# Side-chain edits to a minibinder against inosine-5'-monophosphate dehydrogenase

The binder covers an exposed β-strand of inosine-5'-monophosphate dehydrogenase and the face of a neighboring helix, a surface mixing hydrophobic and charged side chains. The 73-residue starting design pairs its second strand with the target strand and rests its helix against the target helix.

Target sequence: MIKIEDMMTRHPHTLQPSHTIEDALSLMTAHDIRHVPIVNESYHLLGIISQRDILKAQDSCLDQDTVSNHRPYVYPLSEIMNKNIMTVSPVAGLKESAIFMQKHKVGCLPIIDHDKLVGIITDSDFVSIAINLLELQEEVEPDEIDPEDETESDEIGPGEINGKI

Starting design: SITFKNAGGKYNIMIPAYRDDGAVFRKLYDVPEGLSEEEIEEIMEELLEEFIEELEEIGFDDYDRITIKRISQ

Folding the sequences together gives this model.
Amino acid sequence: MIKIEDMMTRHPHTLQPSHTIEDALSLMTAHDIRHVPIVNESYHLLGIISQRDILKAQDSCLDQDTVSNHRPYVYPLSEIMNKNIMTVSPVAGLKESAIFMQKHKVGCLPIIDHDKLVGIITDSDFVSIAINLLELQEEVEPDEIDPEDETESDEIGPGEINGKI
Amino acid sequence: SITFKNAGGKYNIMIPAYRDDGAVFRKLYDVPEGLSEEEIEEIMEELLEEFIEELEEIGFDDYDRITIKRISQ
Repeated sequence: MIKIEDMMTRHPHTLQPSHTIEDALSLMTAHDIRHVPIVNESYHLLGIISQRDILKAQDSCLDQDTVSNHRPYVYPLSEIMNKNIMTVSPVAGLKESAIFMQKHKVGCLPIIDHDKLVGIITDSDFVSIAINLLELQEEVEPDEIDPEDETESDEIGPGEINGKI
Repeated sequence: SITFKNAGGKYNIMIPAYRDDGAVFRKLYDVPEGLSEEEIEEIMEELLEEFIEELEEIGFDDYDRITIKRISQ
């Protein structure tokens, strides 16, 4: 069975709770990602921030102009990050993890090993996984193809378009 | 070594479920401050029951150990 460690993003980009919305937006833009784990100095997971969370926080600040004498981009991530977190170990099944994310409406699933963050997997990662599986299925048709097929048909990492927004 | 006043960024209750192949599914909860020990115990029991049901729904019901921990911060 495919384990989550086989498909997870290792060494994810992270921030600390004292970092700001501006820091998160810059990191997200620079690396074309929409989810950032928030960790302490011991690399323990404290929360997750998504691009959607930031947009919601910015809309609230625009509606409350009197408190925005300071730019909304300087708010600490500790104030808006999601602190109710679902996590798995690296050897958890990929299917079970996907069902877990679907049923609990989780967009980013952190992977924890020995109390430290070792990876993440996102809902957009599953789009890339599905594309790869579909391409393999099309390449191997049981009744018509028996060659040793050393070609793979395309770049297998199509994830850059999914992380831009 | 208990620090609750920073609970906004800290996890107060953790429920890990372990399978013998090393798979772990866990849920972490941020619980409001100011609750009595009795209220906290009631919340912990409710969260455990809820998590067990969630694990069954996803097909992770073959765990061999589940615990509930109160994490001091």

All structures and all effects of edits come from computational prediction rather than measurement. Each variant is built on the current lead, initially the starting design, and compared with it.

## Y11W

Binder Tyr11, in the first strand, has no persistent target contact. With Y11W, predicted binding comes out about equal to that of the current lead. Tryptophan also stays clear of the target, which probably explains the indifference. The edit is not kept.

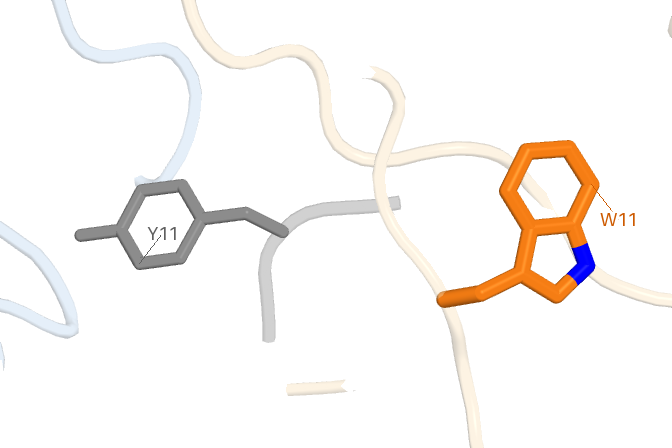
Y11W, with the old side chain gray and the new one orange; target residues, blue in these close-ups, are too distant to appear here. Dashes in these pictures mark polar contacts in a single prediction; the discussion ignores those that don't recur across predictions.

## K27F

Binder Lys27, in the pairing strand, rests against target Met86. The predicted effect of K27F on binding is neutral. The ring covers target Asn84, Ile85 and Met86, but this broader contact brings no evident benefit, and lysine stays.

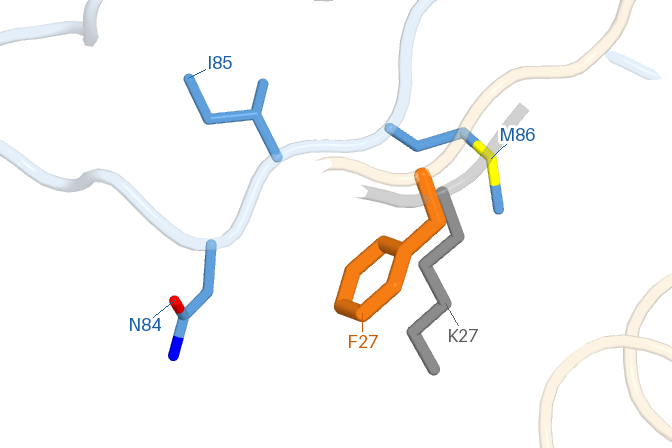
K27F beside target Asn84, Ile85 and Met86.

## E57H

Glu57, in the binder helix, lies against target Lys103. After E57H, the modelled interface is plausibly less stable. Histidine only grazes Lys103, and removing a negative charge beside that lysine may add to the cost. Glutamate is retained.

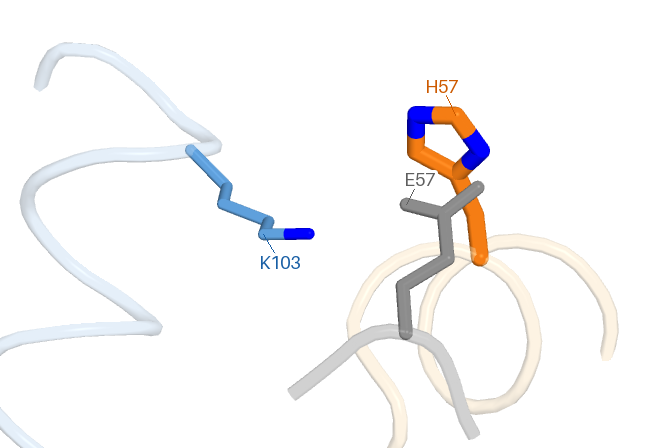
E57H beside target Lys103.

## N12R

Binder Asn12, in the first strand, makes no lasting contact with the target. The N12R variant is predicted to perform better than the current lead. Arginine hydrogen-bonds to the backbone of target Leu45, Leu46 and Lys83 and leans on Leu46. Its length and hydrogen-bond donors probably engage carbonyls beyond the reach of asparagine. This variant becomes the current lead.

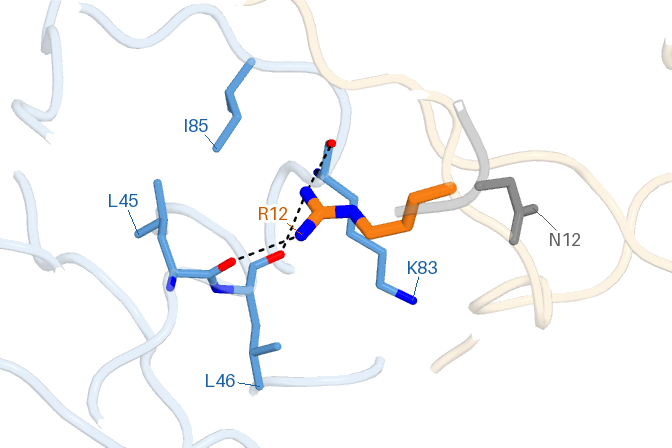
N12R with target Leu45, Leu46, Lys83 and Ile85.

## K27Q

In the current lead, binder Lys27 only brushes target Ile85 and Met86. Per the model, K27Q probably leaves recognition of the target intact. Glutamine contacts Met86 and the binder shifts, bringing its Phe25 and Phe51 onto target Phe100 while its Arg12 loses the bond to Leu45. Gains and losses may cancel, and the edit is dropped.

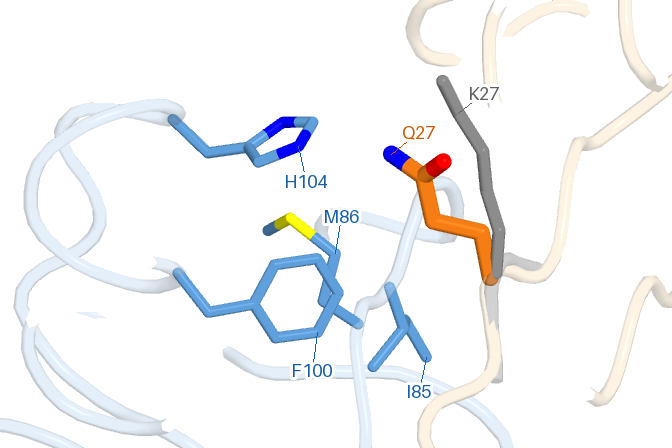
K27Q with target Ile85, Met86, Phe100 and His104.

## K27L+E54P

Binder Lys27 skims target Ile85 and Met86, while Glu54, in the binder helix, rests on target His104. The expectation is that K27L+E54P weakens binding. Leucine meets Met86 and proline meets Lys103 and His104, but binder Gly22 and Val24 lose contacts with target Ser89. Proline could strain the helix and removes an acid near Lys103, although neither edit is tested alone. Both are discarded.

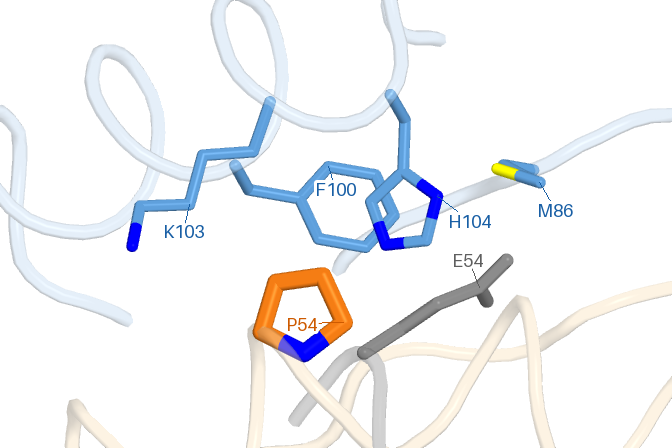
E54P with target Met86, Phe100, Lys103 and His104.

## L28N+I58E

Binder Leu28 pairs with target Ile85 through the backbone and also lies against it; Ile58, in the binder helix, contacts target Ile99 and Phe100. With L28N+I58E, predicted binding comes out far weaker than for the current lead. The model cannot place the binder reliably, so no new contacts can be assigned. Making both hydrophobic positions polar is a likely cause, but their shares are unknown. Neither edit is kept.

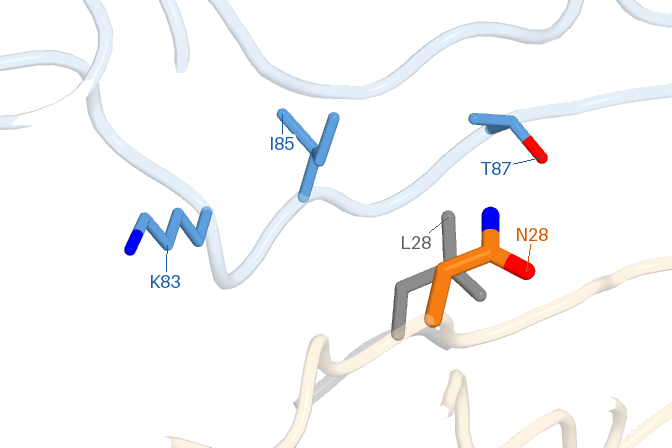
L28N with target Lys83, Ile85 and Thr87.

## G22E+D30Q

These edits sit at opposite ends of the pairing strand. Binder Gly22 hydrogen-bonds through its backbone to target Ser89; Asp30 forms a salt bridge with target Lys83 and a backbone hydrogen bond to Asn84. The predicted effect of G22E+D30Q on binding is favorable.

Glu22 lies against Ser89 and Val91, despite the like charge of target Asp113 nearby. Gln30 still touches Lys83 and bonds to Asn84, without the salt bridge. Elsewhere, binder Val24 reaches target Ala92 and binder Glu57 bonds to His104, while binder Arg12 loses its bonds to Leu46 and Lys83 and binder Arg19 its salt bridge with Glu96. Added packing may outweigh these losses, but neither edit can be credited alone. Both enter the current lead.

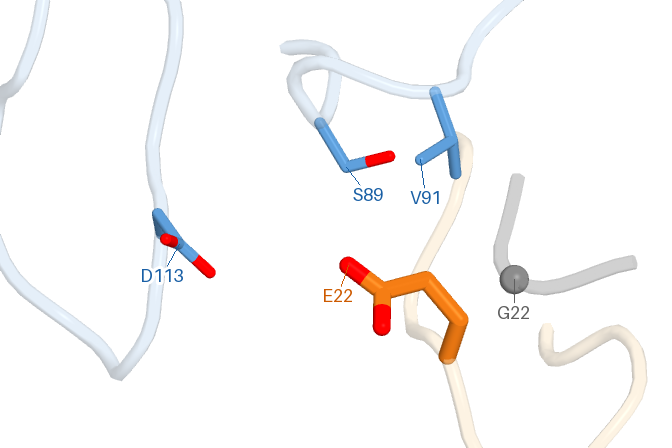
G22E with target Ser89, Val91 and Asp113.

## F25V

Binder Phe25 extends from the pairing strand to target Met86, Val88 and Glu96. After F25V, the modelled interface is plausibly less stable. Valine keeps only the Met86 contact and appears too small to fill the space between the target's strand and helix. Phenylalanine stays.

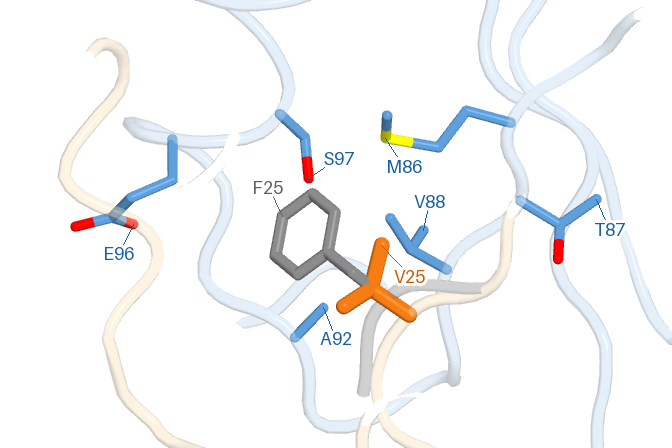
F25V with target Met86, Thr87, Val88, Ala92, Glu96 and Ser97.

## L28F+D64E

Binder Leu28 now engages target Ile85 through backbone pairing alone, and Asp64, in the third strand, has no regular target contact. The L28F+D64E variant is predicted to perform on par with the current lead. Phe28 preserves the pairing and touches target Ile85, Thr87 and Ile112, while Glu64 remains off the interface. The extra contact yields no clear gain, and neither edit is adopted.

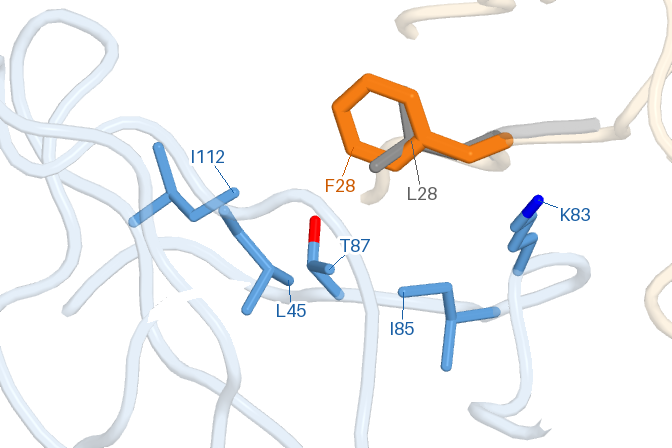
L28F with target Leu45, Lys83, Ile85, Thr87 and Ile112.

## L28F

Here binder Leu28, backbone-paired with target Ile85, is changed alone. Per the model, L28F probably leaves recognition intact. The pairing persists, and the ring touches target Thr87 and Ile112. The site seems to accept a larger hydrophobic group without rewarding it, so leucine remains.

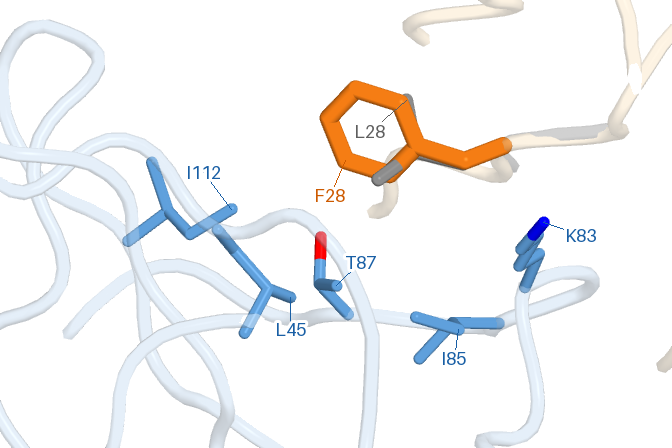
L28F alone, with target Leu45, Lys83, Ile85, Thr87 and Ile112.

## R26D+L28F

Binder Arg26 and Leu28 make backbone hydrogen bonds with target Thr87 and Ile85, respectively. The expectation is that R26D+L28F greatly weakens binding. Both positions stay paired, but binder Glu22 loses Ser89 and binder Glu57 its bond to His104. Since L28F alone is neutral, R26D is the probable cause, perhaps because it swaps a positive charge for a negative one near target Asp115. The pair is rejected.

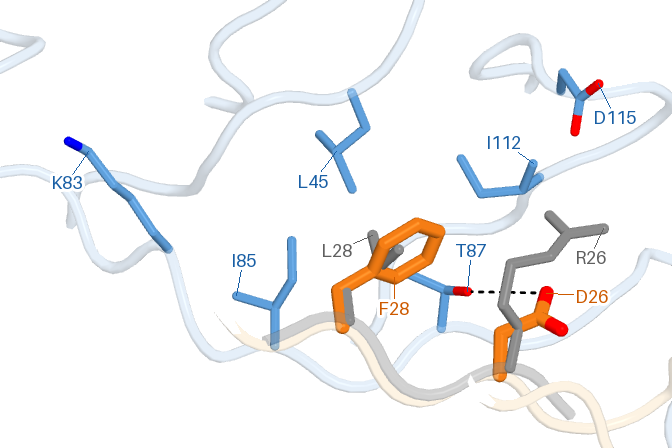
R26D+L28F with target Leu45, Lys83, Ile85, Thr87, Ile112 and Asp115.

## K27Q+L28F

Binder Lys27 lightly touches target Ile85 and Met86, and Leu28 pairs with Ile85. With K27Q+L28F, predicted binding comes out about equal to that of the current lead. Gln27 bonds to the Ile85 backbone and contacts Met86, Phe28 reaches Thr87 and Ile112, and binder Glu54 and Glu57 form salt bridges with Lys103. These added contacts bring no evident advantage, and the lead is unchanged.

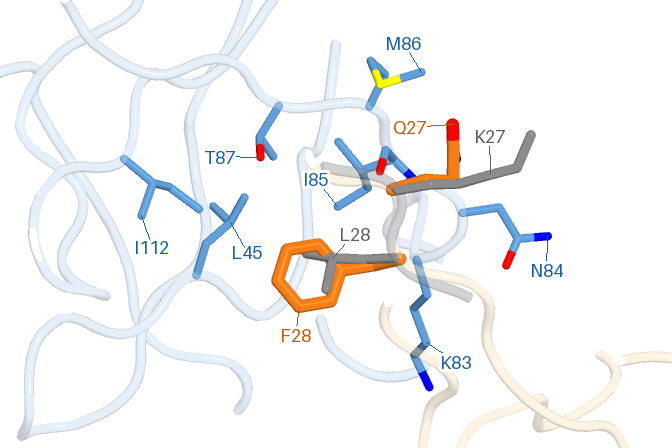
K27Q+L28F with target Leu45, Lys83, Asn84, Ile85, Met86, Thr87 and Ile112.

## V24I+Q73N

Binder Val24 pairs with target Ser89 and touches Ala92; the terminal Gln73 grazes target Leu46. The predicted effect of V24I+Q73N on binding is neutral. Both new residues reproduce the old contacts, as might be expected of conservative edits, and neither is carried forward.

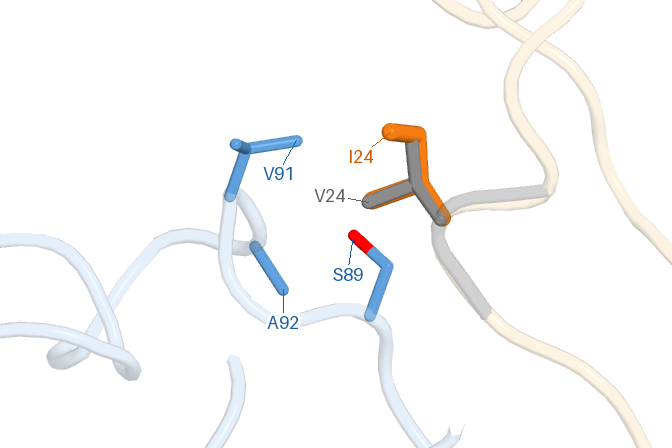
V24I with target Ser89, Val91 and Ala92.

## K27M+I58Y

Binder Lys27 brushes target Ile85 and Met86, while Ile58 sits against target Glu96, Ile99 and Phe100. After K27M+I58Y, the modelled interface is plausibly far less stable. Met27 stays as peripheral as lysine, whereas Tyr58 leaves the hydrophobic patch and merely skims Lys103. A poorly fitting tyrosine is the likelier explanation, though it is not tested alone. Both edits are discarded.

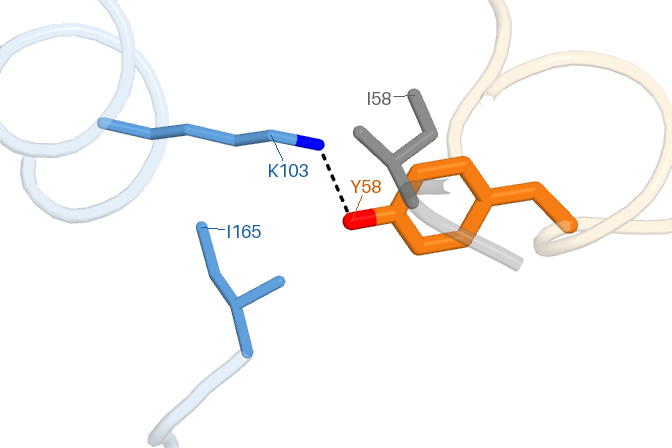
I58Y with target Lys103 and Ile165.

## K27Y+I58L

The same binder positions change: Lys27, beside target Ile85 and Met86, and Ile58, on target Glu96, Ile99 and Phe100. The K27Y+I58L variant is predicted to perform worse than the current lead. Tyr27 covers Asn84, Ile85 and Met86; Leu58 keeps Ile99 and Phe100 but loses Glu96. Given the earlier tolerance of a ring at position 27, leucine's different branching may be responsible, but the edits are not separated. Neither is kept.

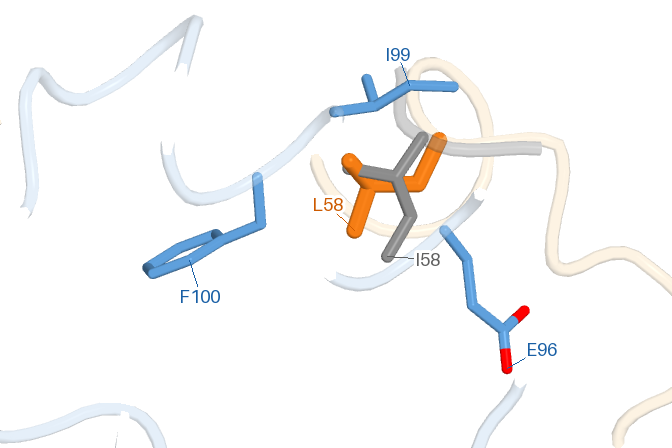
I58L with target Glu96, Ile99 and Phe100.

## Final design and target preferences

The best design carries N12R+G22E+D30Q. Its interface is modelled with confidence, and it is predicted to bind far better than the starting design.

Final design: SITFKNAGGKYRIMIPAYRDDEAVFRKLYQVPEGLSEEEIEEIMEELLEEFIEELEEIGFDDYDRITIKRISQ

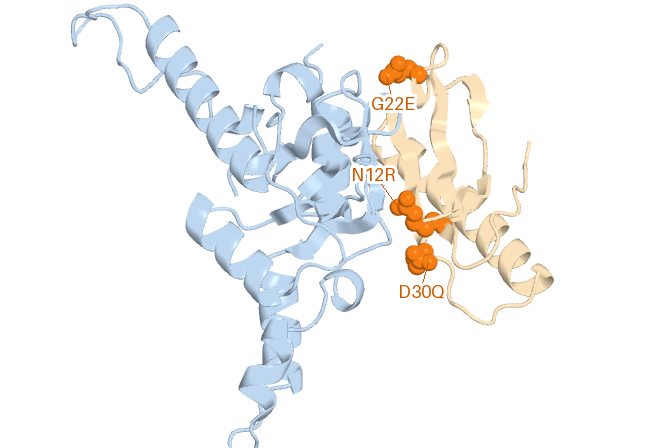
The final complex, with the target pale blue, the binder pale orange and side chains that differ from the start as orange spheres.

The predictions favor a binder strand whose positions 24, 26 and 28 pair with target Ser89, Thr87 and Ile85, with Glu22 and Gln30 together at its ends. Alongside it, they favor the long hydrogen-bond donor Arg12 reaching the backbone of target Leu45. Hydrophobic contact rests on a large ring at binder position 25, against Met86 and Val88, and on isoleucine at 58, against Ile99 and Phe100. Binder Glu54 and Glu57 suit target Lys103 and His104.

Binder position 27 tolerates phenylalanine or glutamine, and 28 tolerates phenylalanine, without predicted gain. The predictions disfavor aspartate at 26, valine at 25 and histidine at 57. Proline at 54, asparagine at 28 and the tested replacements of Ile58 also warrant caution, although each appears only alongside another edit.